Biochemist: What is the target, and how does the starting design sit on it?

The target, an ASCH domain-containing protein from the TACK group: MGKRRSKITFSLFEPIKYLIENEEVYTIRPQRSKVIDENGVYIYYKGMRIGKGKKERVGSVARLGKWKVIKKDKTVVDLDEFVDKSGFKTVKDWIKAVITVNKRMPAFLQLYRVVVEELDYEKDELLKALIGLEKEGGSENDRKM

The starting minibinder, 73 residues long: QEEEEEGGEETEEEQKKVVKEIRKEYTPKELKLIEKQLRKMAAEDGVKYSKKNSNQYFLMFLVVHPNFLEEQQ

Predicted complex (target, then binder):
């Protein structure tokens, strides 16, 4: 039996738009036990499959000199270095998006790099479809941030 | 929407422990400055700052304002 690709889902428009346009995005997720996906991922936006790619763990989101609570992981990253490739303008906006998706601020956050290997659709067609999904409702505005 | 590939999220009890341990690394004077900033952050969100959401704002503060105390000097 062959190995199956796992999934990564995007719920917000900003990061998925960035991913489609640039074929790369940095995304923050709560800490999980699984840190490496050898088989790659299928990429989804709100249940719609976008394509396939890779998810690479970059490190734990840095905590100031109080890093004891993140030392489960030796690799530590500063979000300022990656925010320009996240789909968000500021770290604050990026963190508010994390809170929106997770309903709270996790104590432990990990940074992933997601790279597109193959889109299921042409970029222009895909962006039109995603814009259509936003217009038809079902997506939340980021008022919760 | 969260990923389905792994088990459990951190519990609220684990989050409380994390915040408690981090707070030990600050002086009372520093914690007063931090709380003032937490109240500002809640005000910017249009949210009433209270004991019920203070840990959430503290966790957010640590990531969003990493240089805050150095900037107060």
């Amino acid at each position: 039996m062959g190995k199956r690709r796992s999934k990564i889902t995007f719920s917000l428009f900003e990061p998925i738009k960035y991913l489609i346009e640039n074929e790369e995005v940095y995304t923050i997720r709560p800490q999980r036990s699984k840190v490496i996906d050898e088989n790659g991922v299928y990429i989804y936006y709100k249940g719609m499959r976008i394509g396939k790619g890779k998810k690479e763990r970059v490190g734990s989101v840095a905590r100031l000199g109080k890093w004891k609570v993140i030392k489960k992981d030796k690799t530590v990253v500063d979000l300022d270095e990656f925010v320009d490739k996240s789909g968000f303008k500021t770290v604050k906006d990026w963190i508010k998006a994390v809170i929106t998706v997770n309903k709270r601020m996790p104590a432990f956050l990990q940074l992933y790099r997601v790279v597109v290997e193959e889109l299921d659709y042409e970029k222009d067609e895909l962006l039109k479809a995603l814009i259509g999904l936003e217009k038809e409702g079902g997506s939340e505005n980021d008022r919760k941030m | 929407q969260e990923e389905e590939e792994e088990g459990g999220e951190e519990t609220e009890e684990e989050q409380k422990k994390v915040v408690k341990e981090i707070r030990k690394e600050y002086t009372p004077k520093e914690l007063k400055l931090i709380e003032k900033q937490l109240r500002k952050m809640a005000a910017e969100d249009g949210v009433k700052y209270s004991k019920k959401n203070s840990n959430q704002y503290f966790l957010m503060f640590l990531v969003v304002h990493p240089n805050f105390l150095e900037e107060q000097q």

Structural biologist: All the structures and binding outcomes here are computed predictions, not measurements. The binder's third helix lays Gln56, Leu59, Met60, Val63 and Val64 against a largely nonpolar target patch that includes Ile95, Ile99, Met105 and Ala107. Its first helix and the preceding loop meet the target loop running from Arg104 to Phe108. From its second helix, Glu44 and Asp45 form salt bridges with target Lys92 and Lys96.

Biochemist: What happens with the mutant E10K+M60I?

Structural biologist: Binder Glu10 hydrogen-bonds with target Arg104, Ala107 and Phe108, while Met60 rests on target Ile99. The predicted effect is strongly negative. No reliable pose emerges, and the replacements cannot be judged separately.

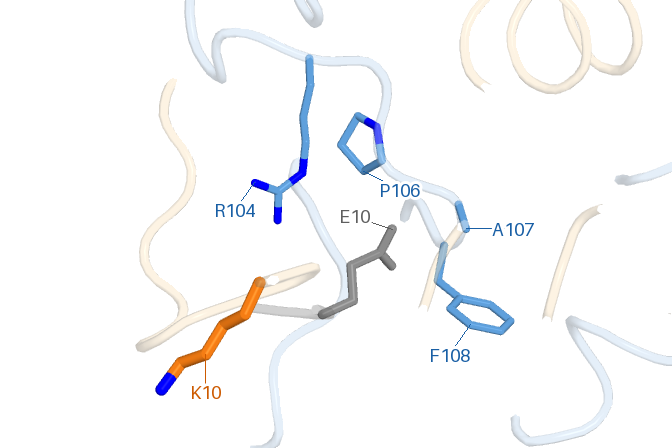
E10K overlaid on the earlier pose, with the old side chain gray, the new one orange, and target Arg104, Pro106, Ala107 and Phe108 blue. In every panel, a dashed line is a polar contact in that particular model; the text goes by what most predictions agree on, which may be fewer bonds.

Biochemist: And Q1M+P66K?

Structural biologist: Binder Gln1 only grazes the target, and Pro66, in the loop after the third helix, lies against target Leu64. This pair is predicted to improve binding and becomes the best design so far. The binder shifts, Met1 meets target Tyr44, and Lys66 keeps the Leu64 contact while adding salt bridges to target Asp78 and Asp80. Binder Tyr26 leaves the target's own Lys66. Charge pairing plausibly helps, though this mutant alone cannot assign credit.

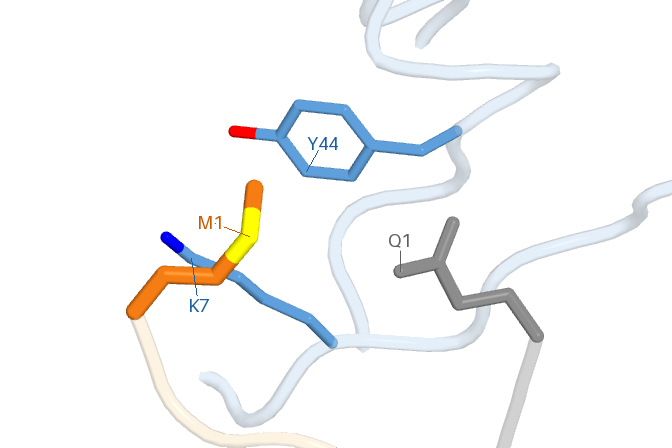
Q1M near target Lys7 and Tyr44, with the old binder overlaid on the new pose.

Biochemist: Carrying those two forward, what about Y26L+L59Y?

Structural biologist: Binder Tyr26, in a loop, now hydrogen-bonds to the backbone of target Leu64, and Leu59 sits against target Met105 and Ala107. The mutant scores far below the best design so far and has no dependable pose. Losing the hydrogen bond or crowding position 59 could be responsible.

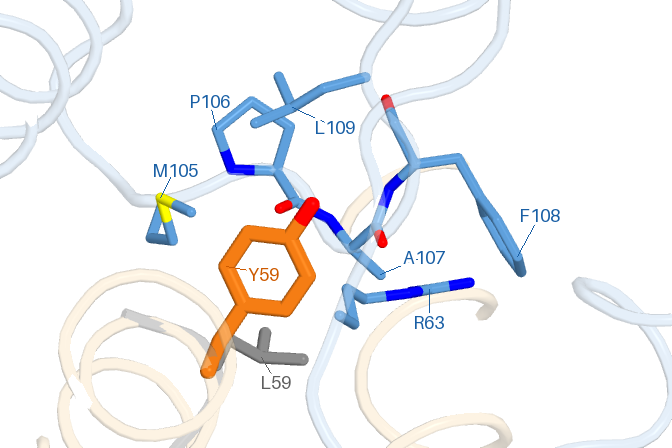
L59Y overlaid on the earlier pose, near target Met105, Pro106 and Ala107.

Biochemist: How does K66V fare?

Structural biologist: Binder Lys66 pairs with target Asp78 and Asp80, and this replacement is expected to reduce affinity. In a shifted pose, valine touches target Arg63 and Leu64, which apparently does not make up for the salt bridges.

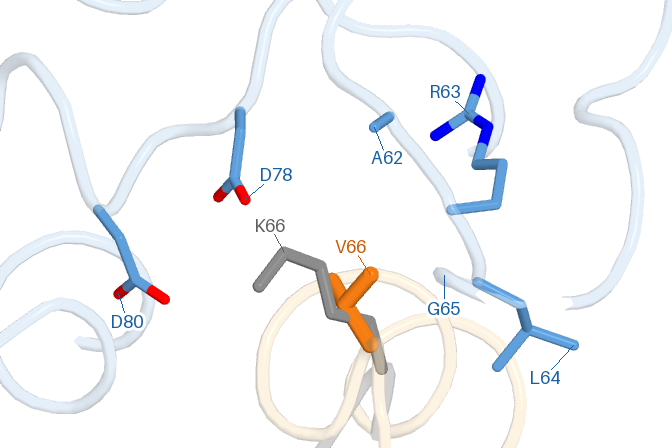
K66V with target Arg63, Leu64, Asp78 and Asp80.

Biochemist: What does L59F+V63A do?

Structural biologist: Binder Leu59 contacts target Met105 and Ala107; Val63, a helical turn along, contacts target Val61, Ile95 and Met105. The pair is predicted to impair binding severely. The binder moves, with Phe59 keeping its neighbours and gaining a backbone hydrogen bond to target Arg63, while Ala63 retains only Ile95. Enlarging one side chain and shrinking the other may spoil the helix's fit.

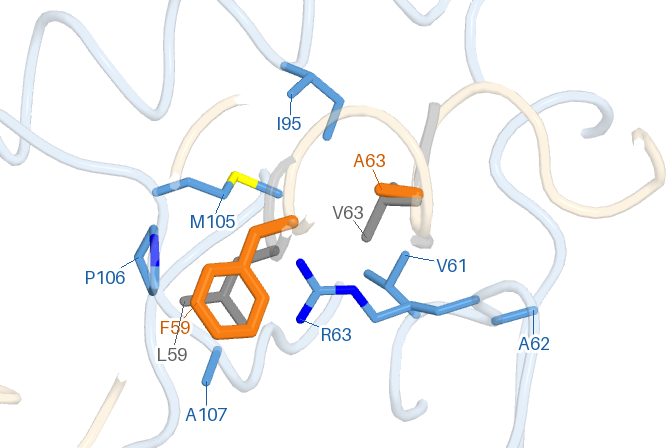
L59F+V63A with target Val61, Arg63, Ile95, Met105 and Ala107.

Biochemist: And Q56F?

Structural biologist: Binder Gln56 lies along target Arg104 and Met105, hydrogen-bonding to the latter's backbone. The predicted effect is negative and large, leaving the pose uncertain. A phenyl ring cannot make that bond, so it probably leaves a backbone group unpartnered while adding bulk.

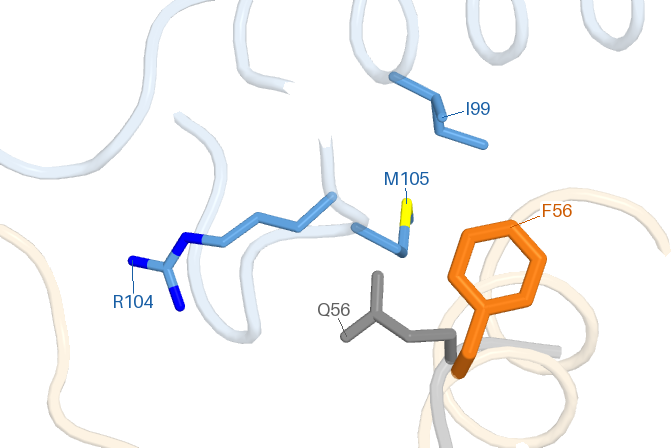
Q56F with target Ile99, Arg104 and Met105.

Biochemist: What about I22L+M60L?

Structural biologist: Binder Ile22, in the first helix, touches target Trp67, and Met60 now touches target Ile99 and Met105. These replacements are expected to reduce affinity greatly. The pose changes: Leu22 merely brushes target Val69, and Leu60 settles on target Ile95 and Ile99. Both remain nonpolar, suggesting that shape matters at one or both sites.

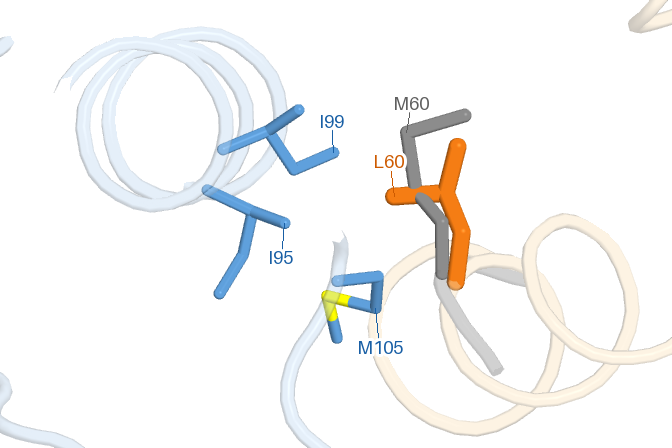
M60L with target Ile95, Ile99 and Met105.

Biochemist: How does Q15V+D45Y come out?

Structural biologist: Binder Gln15, in the first helix, hydrogen-bonds to the backbone of target Met105, and Asp45 pairs with target Lys96. The mutant scores far below the best design so far and cannot be placed with confidence. Valine lacks the amide and tyrosine the charge; either loss could matter.

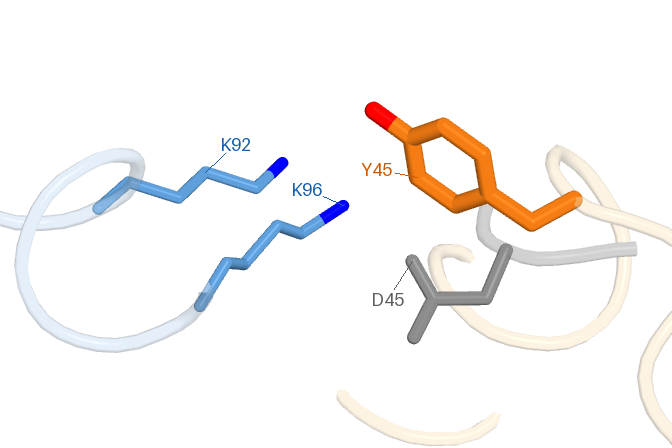
D45Y overlaid on the earlier pose, near target Lys92 and Lys96.

Biochemist: And E3S+E4I?

Structural biologist: In the binder's opening loop, Glu3 has no lasting contact and Glu4 only skims target Lys7, Ile8 and Lys55. The predicted effect is about neutral, so neither replacement is kept. Ser3 stays free, Ile4 meets target Thr9, and binder Glu9 gains a hydrogen bond to the backbone of target Ser33. Contacts from this presumably flexible end seem to add little.

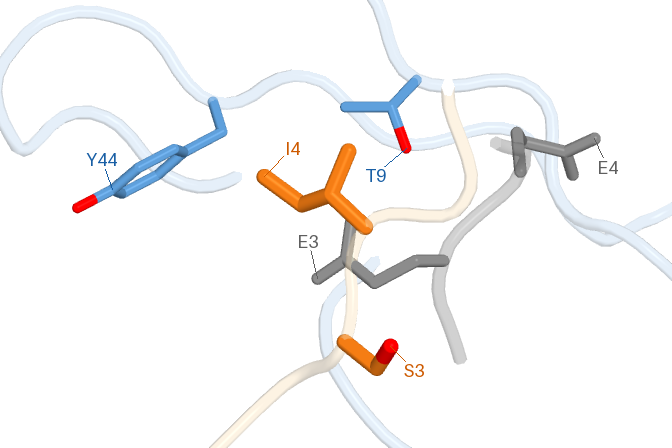
E3S+E4I near target Thr9 and Tyr44, with the old binder overlaid on the new pose.

Biochemist: What happens with L59V?

Structural biologist: Binder Leu59 nestles against target Met105 and Ala107. Valine is predicted to impair binding sharply, and no trustworthy pose remains. Being shorter and branched near the backbone, it may both fall short of the target and suit the helix less well.

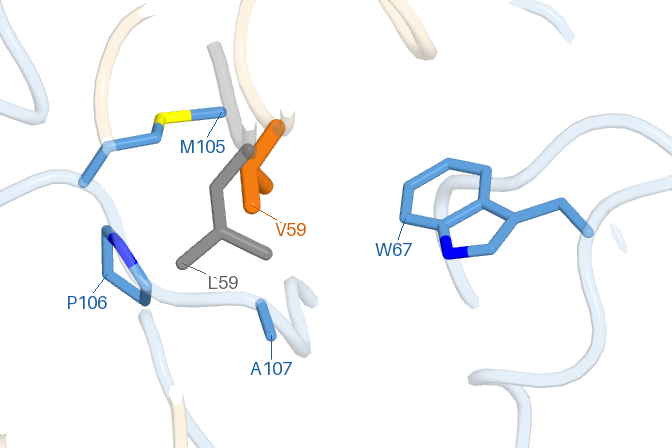
L59V with target Trp67, Met105, Pro106 and Ala107.

Biochemist: And L59F by itself?

Structural biologist: Starting from the same leucine contacts, this mutant scores far below the best design so far. Phenylalanine still touches target Met105 and Ala107, and binder Glu6 gains contact with target Arg32, so the contacts don't explain the drop. Taken with valine, it suggests a site that fits leucine's size and shape closely.

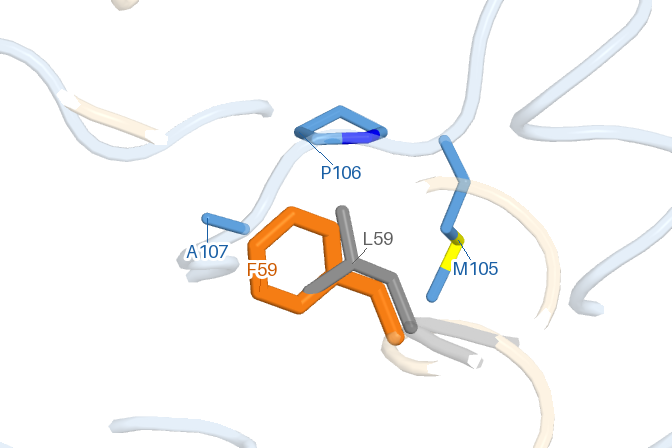
L59F with target Met105, Pro106 and Ala107.

Biochemist: What does E10M+Y26S do?

Structural biologist: Binder Glu10 hydrogen-bonds to the target backbone at Ala107 and Phe108, as Tyr26 does at Leu64. A large reduction in affinity is expected, with no clear pose. Methionine cannot reproduce the carboxylate's bonds and serine may be too short to stand in for tyrosine, but their shares of the loss are unknown.

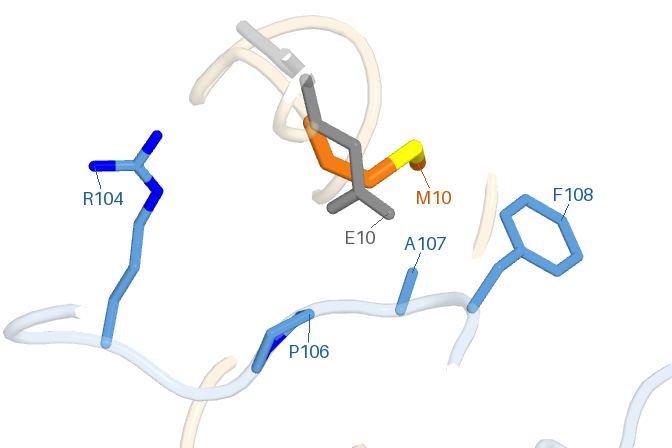
E10M with target Arg104, Pro106, Ala107 and Phe108.

Biochemist: How about D45N?

Structural biologist: Binder Asp45 makes a salt bridge with target Lys96. The predicted effect is negative. The binder shifts, and Asn45 finds no stable partner. Since asparagine is nearly the same size but neutral, the charge is probably what counts.

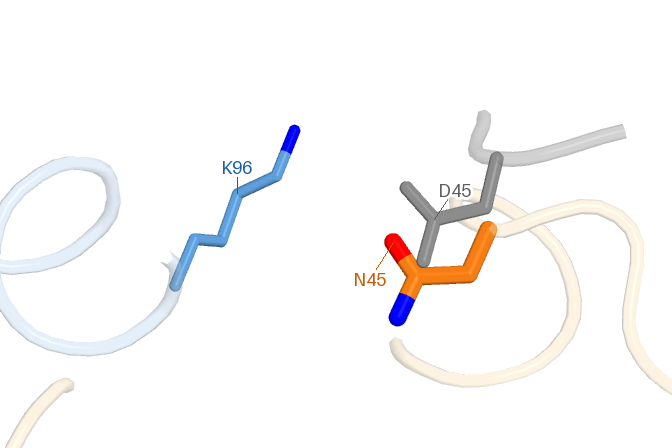
D45N with target Lys96.

Biochemist: And K66P?

Structural biologist: Binder Lys66 touches target Leu64 and bridges to Asp78 and Asp80. Restoring the original proline is predicted to impair binding. It scarcely reaches Leu64 and forms no salt bridges. Because Met1 stays, this isolates a contribution from the lysine, likely its charge, as the valine mutant also suggests.

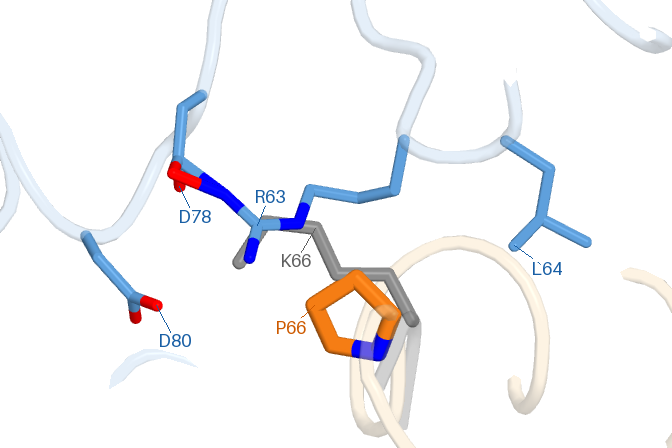
K66P with target Arg63, Leu64, Asp78 and Asp80.

Biochemist: What is the result for V18S?

Structural biologist: Binder Val18, in the first helix, sits among target Trp67, Ala107 and Phe108. The mutant scores below the best design so far. Ser18 hardly reaches Ala107 and Phe108, and the pose moves: binder Glu10 loses its hydrogen bond to Phe108, although Gln56 gains contact with target Ile99. A small polar group seems a poor match for this nonpolar corner.

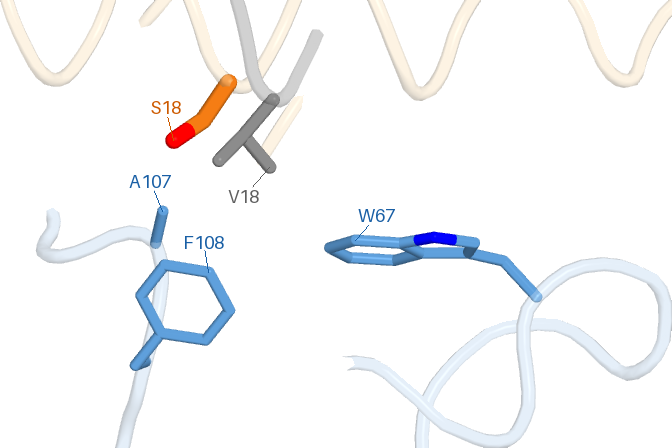
V18S with target Trp67, Ala107 and Phe108.

Biochemist: What about M60E?

Structural biologist: Binder Met60 leans on target Ile99 and Met105. The replacement is expected to enhance affinity and joins the best design so far. Glu60 still touches Ile99 and now lies along target Lys96, forming a salt bridge. Its methylene groups and charged tip appear to suit this border between nonpolar and basic surface.

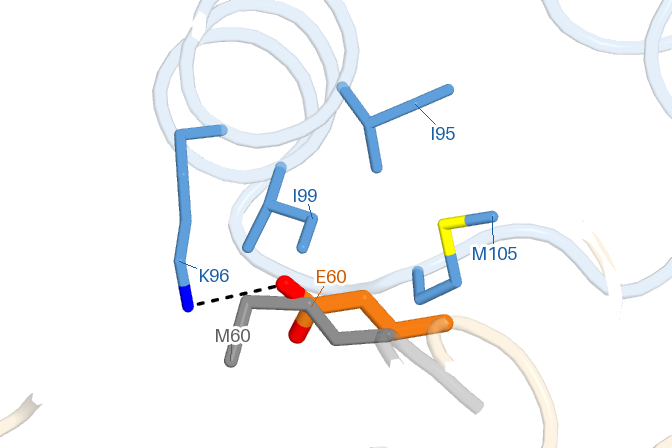
M60E with target Ile95, Lys96, Ile99 and Met105.

Biochemist: And from there, E60W?

Structural biologist: Binder Glu60 contacts target Ile99 and pairs with Lys96. The predicted effect is strongly negative. Tryptophan touches target Ile95, Lys96 and Ile99, but the salt bridge disappears and the binder shifts. Lost charge and extra bulk probably outweigh the nonpolar contact.

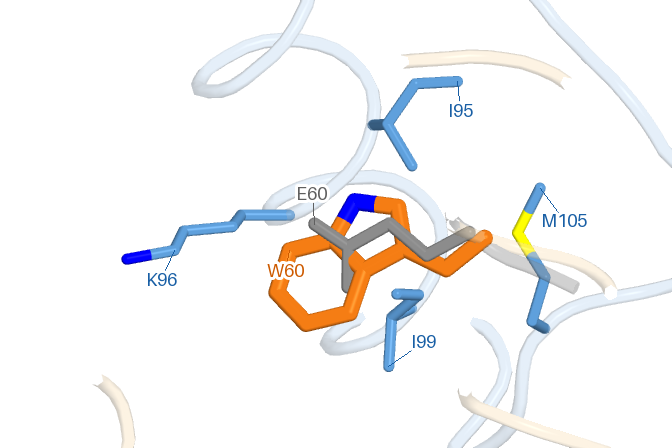
E60W with target Ile95, Lys96, Ile99 and Met105.

Biochemist: Which design is best overall?

Structural biologist: The one carrying Q1M+M60E+P66K. It scores far above the start, and its interface is predicted with confidence.

Its sequence: MEEEEEGGEETEEEQKKVVKEIRKEYTPKELKLIEKQLRKMAAEDGVKYSKKNSNQYFLEFLVVHKNFLEEQQ

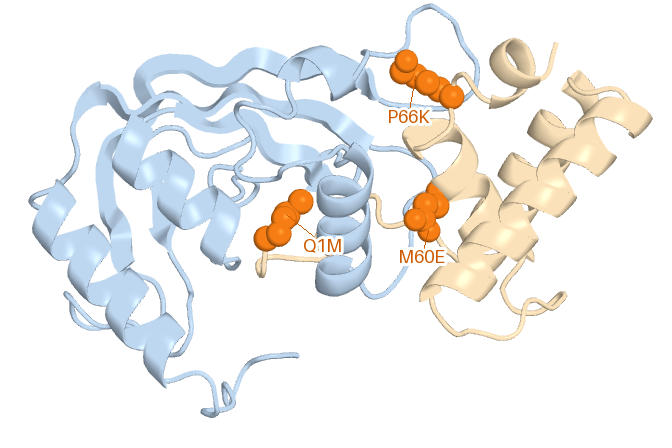
The final complex, with the target pale blue, the binder pale orange, and side chains differing from the start as orange spheres.

Biochemist: So what does this target want from a binder?

Structural biologist: The predictions favor a closely fitted nonpolar centre: binder Leu59 against target Met105 and Ala107, and Val18 against target Ala107 and Phe108. Binder Val63 and Val64 cover target Ile95, though neither is changed alone. Polar side chains hydrogen-bond to the target loop's backbone, with the clearest evidence for binder Gln56; Glu10 and Gln15 are changed only in pairs.

Around that centre, they favor complementary charges: acidic residues at binder positions 45 and 60 facing target Lys96, and lysine at 66 facing target Asp78 and Asp80. They argue against removing those charges, putting aromatic rings at 56, 59 or 60, shortening Leu59 to valine, or making position 18 small and polar.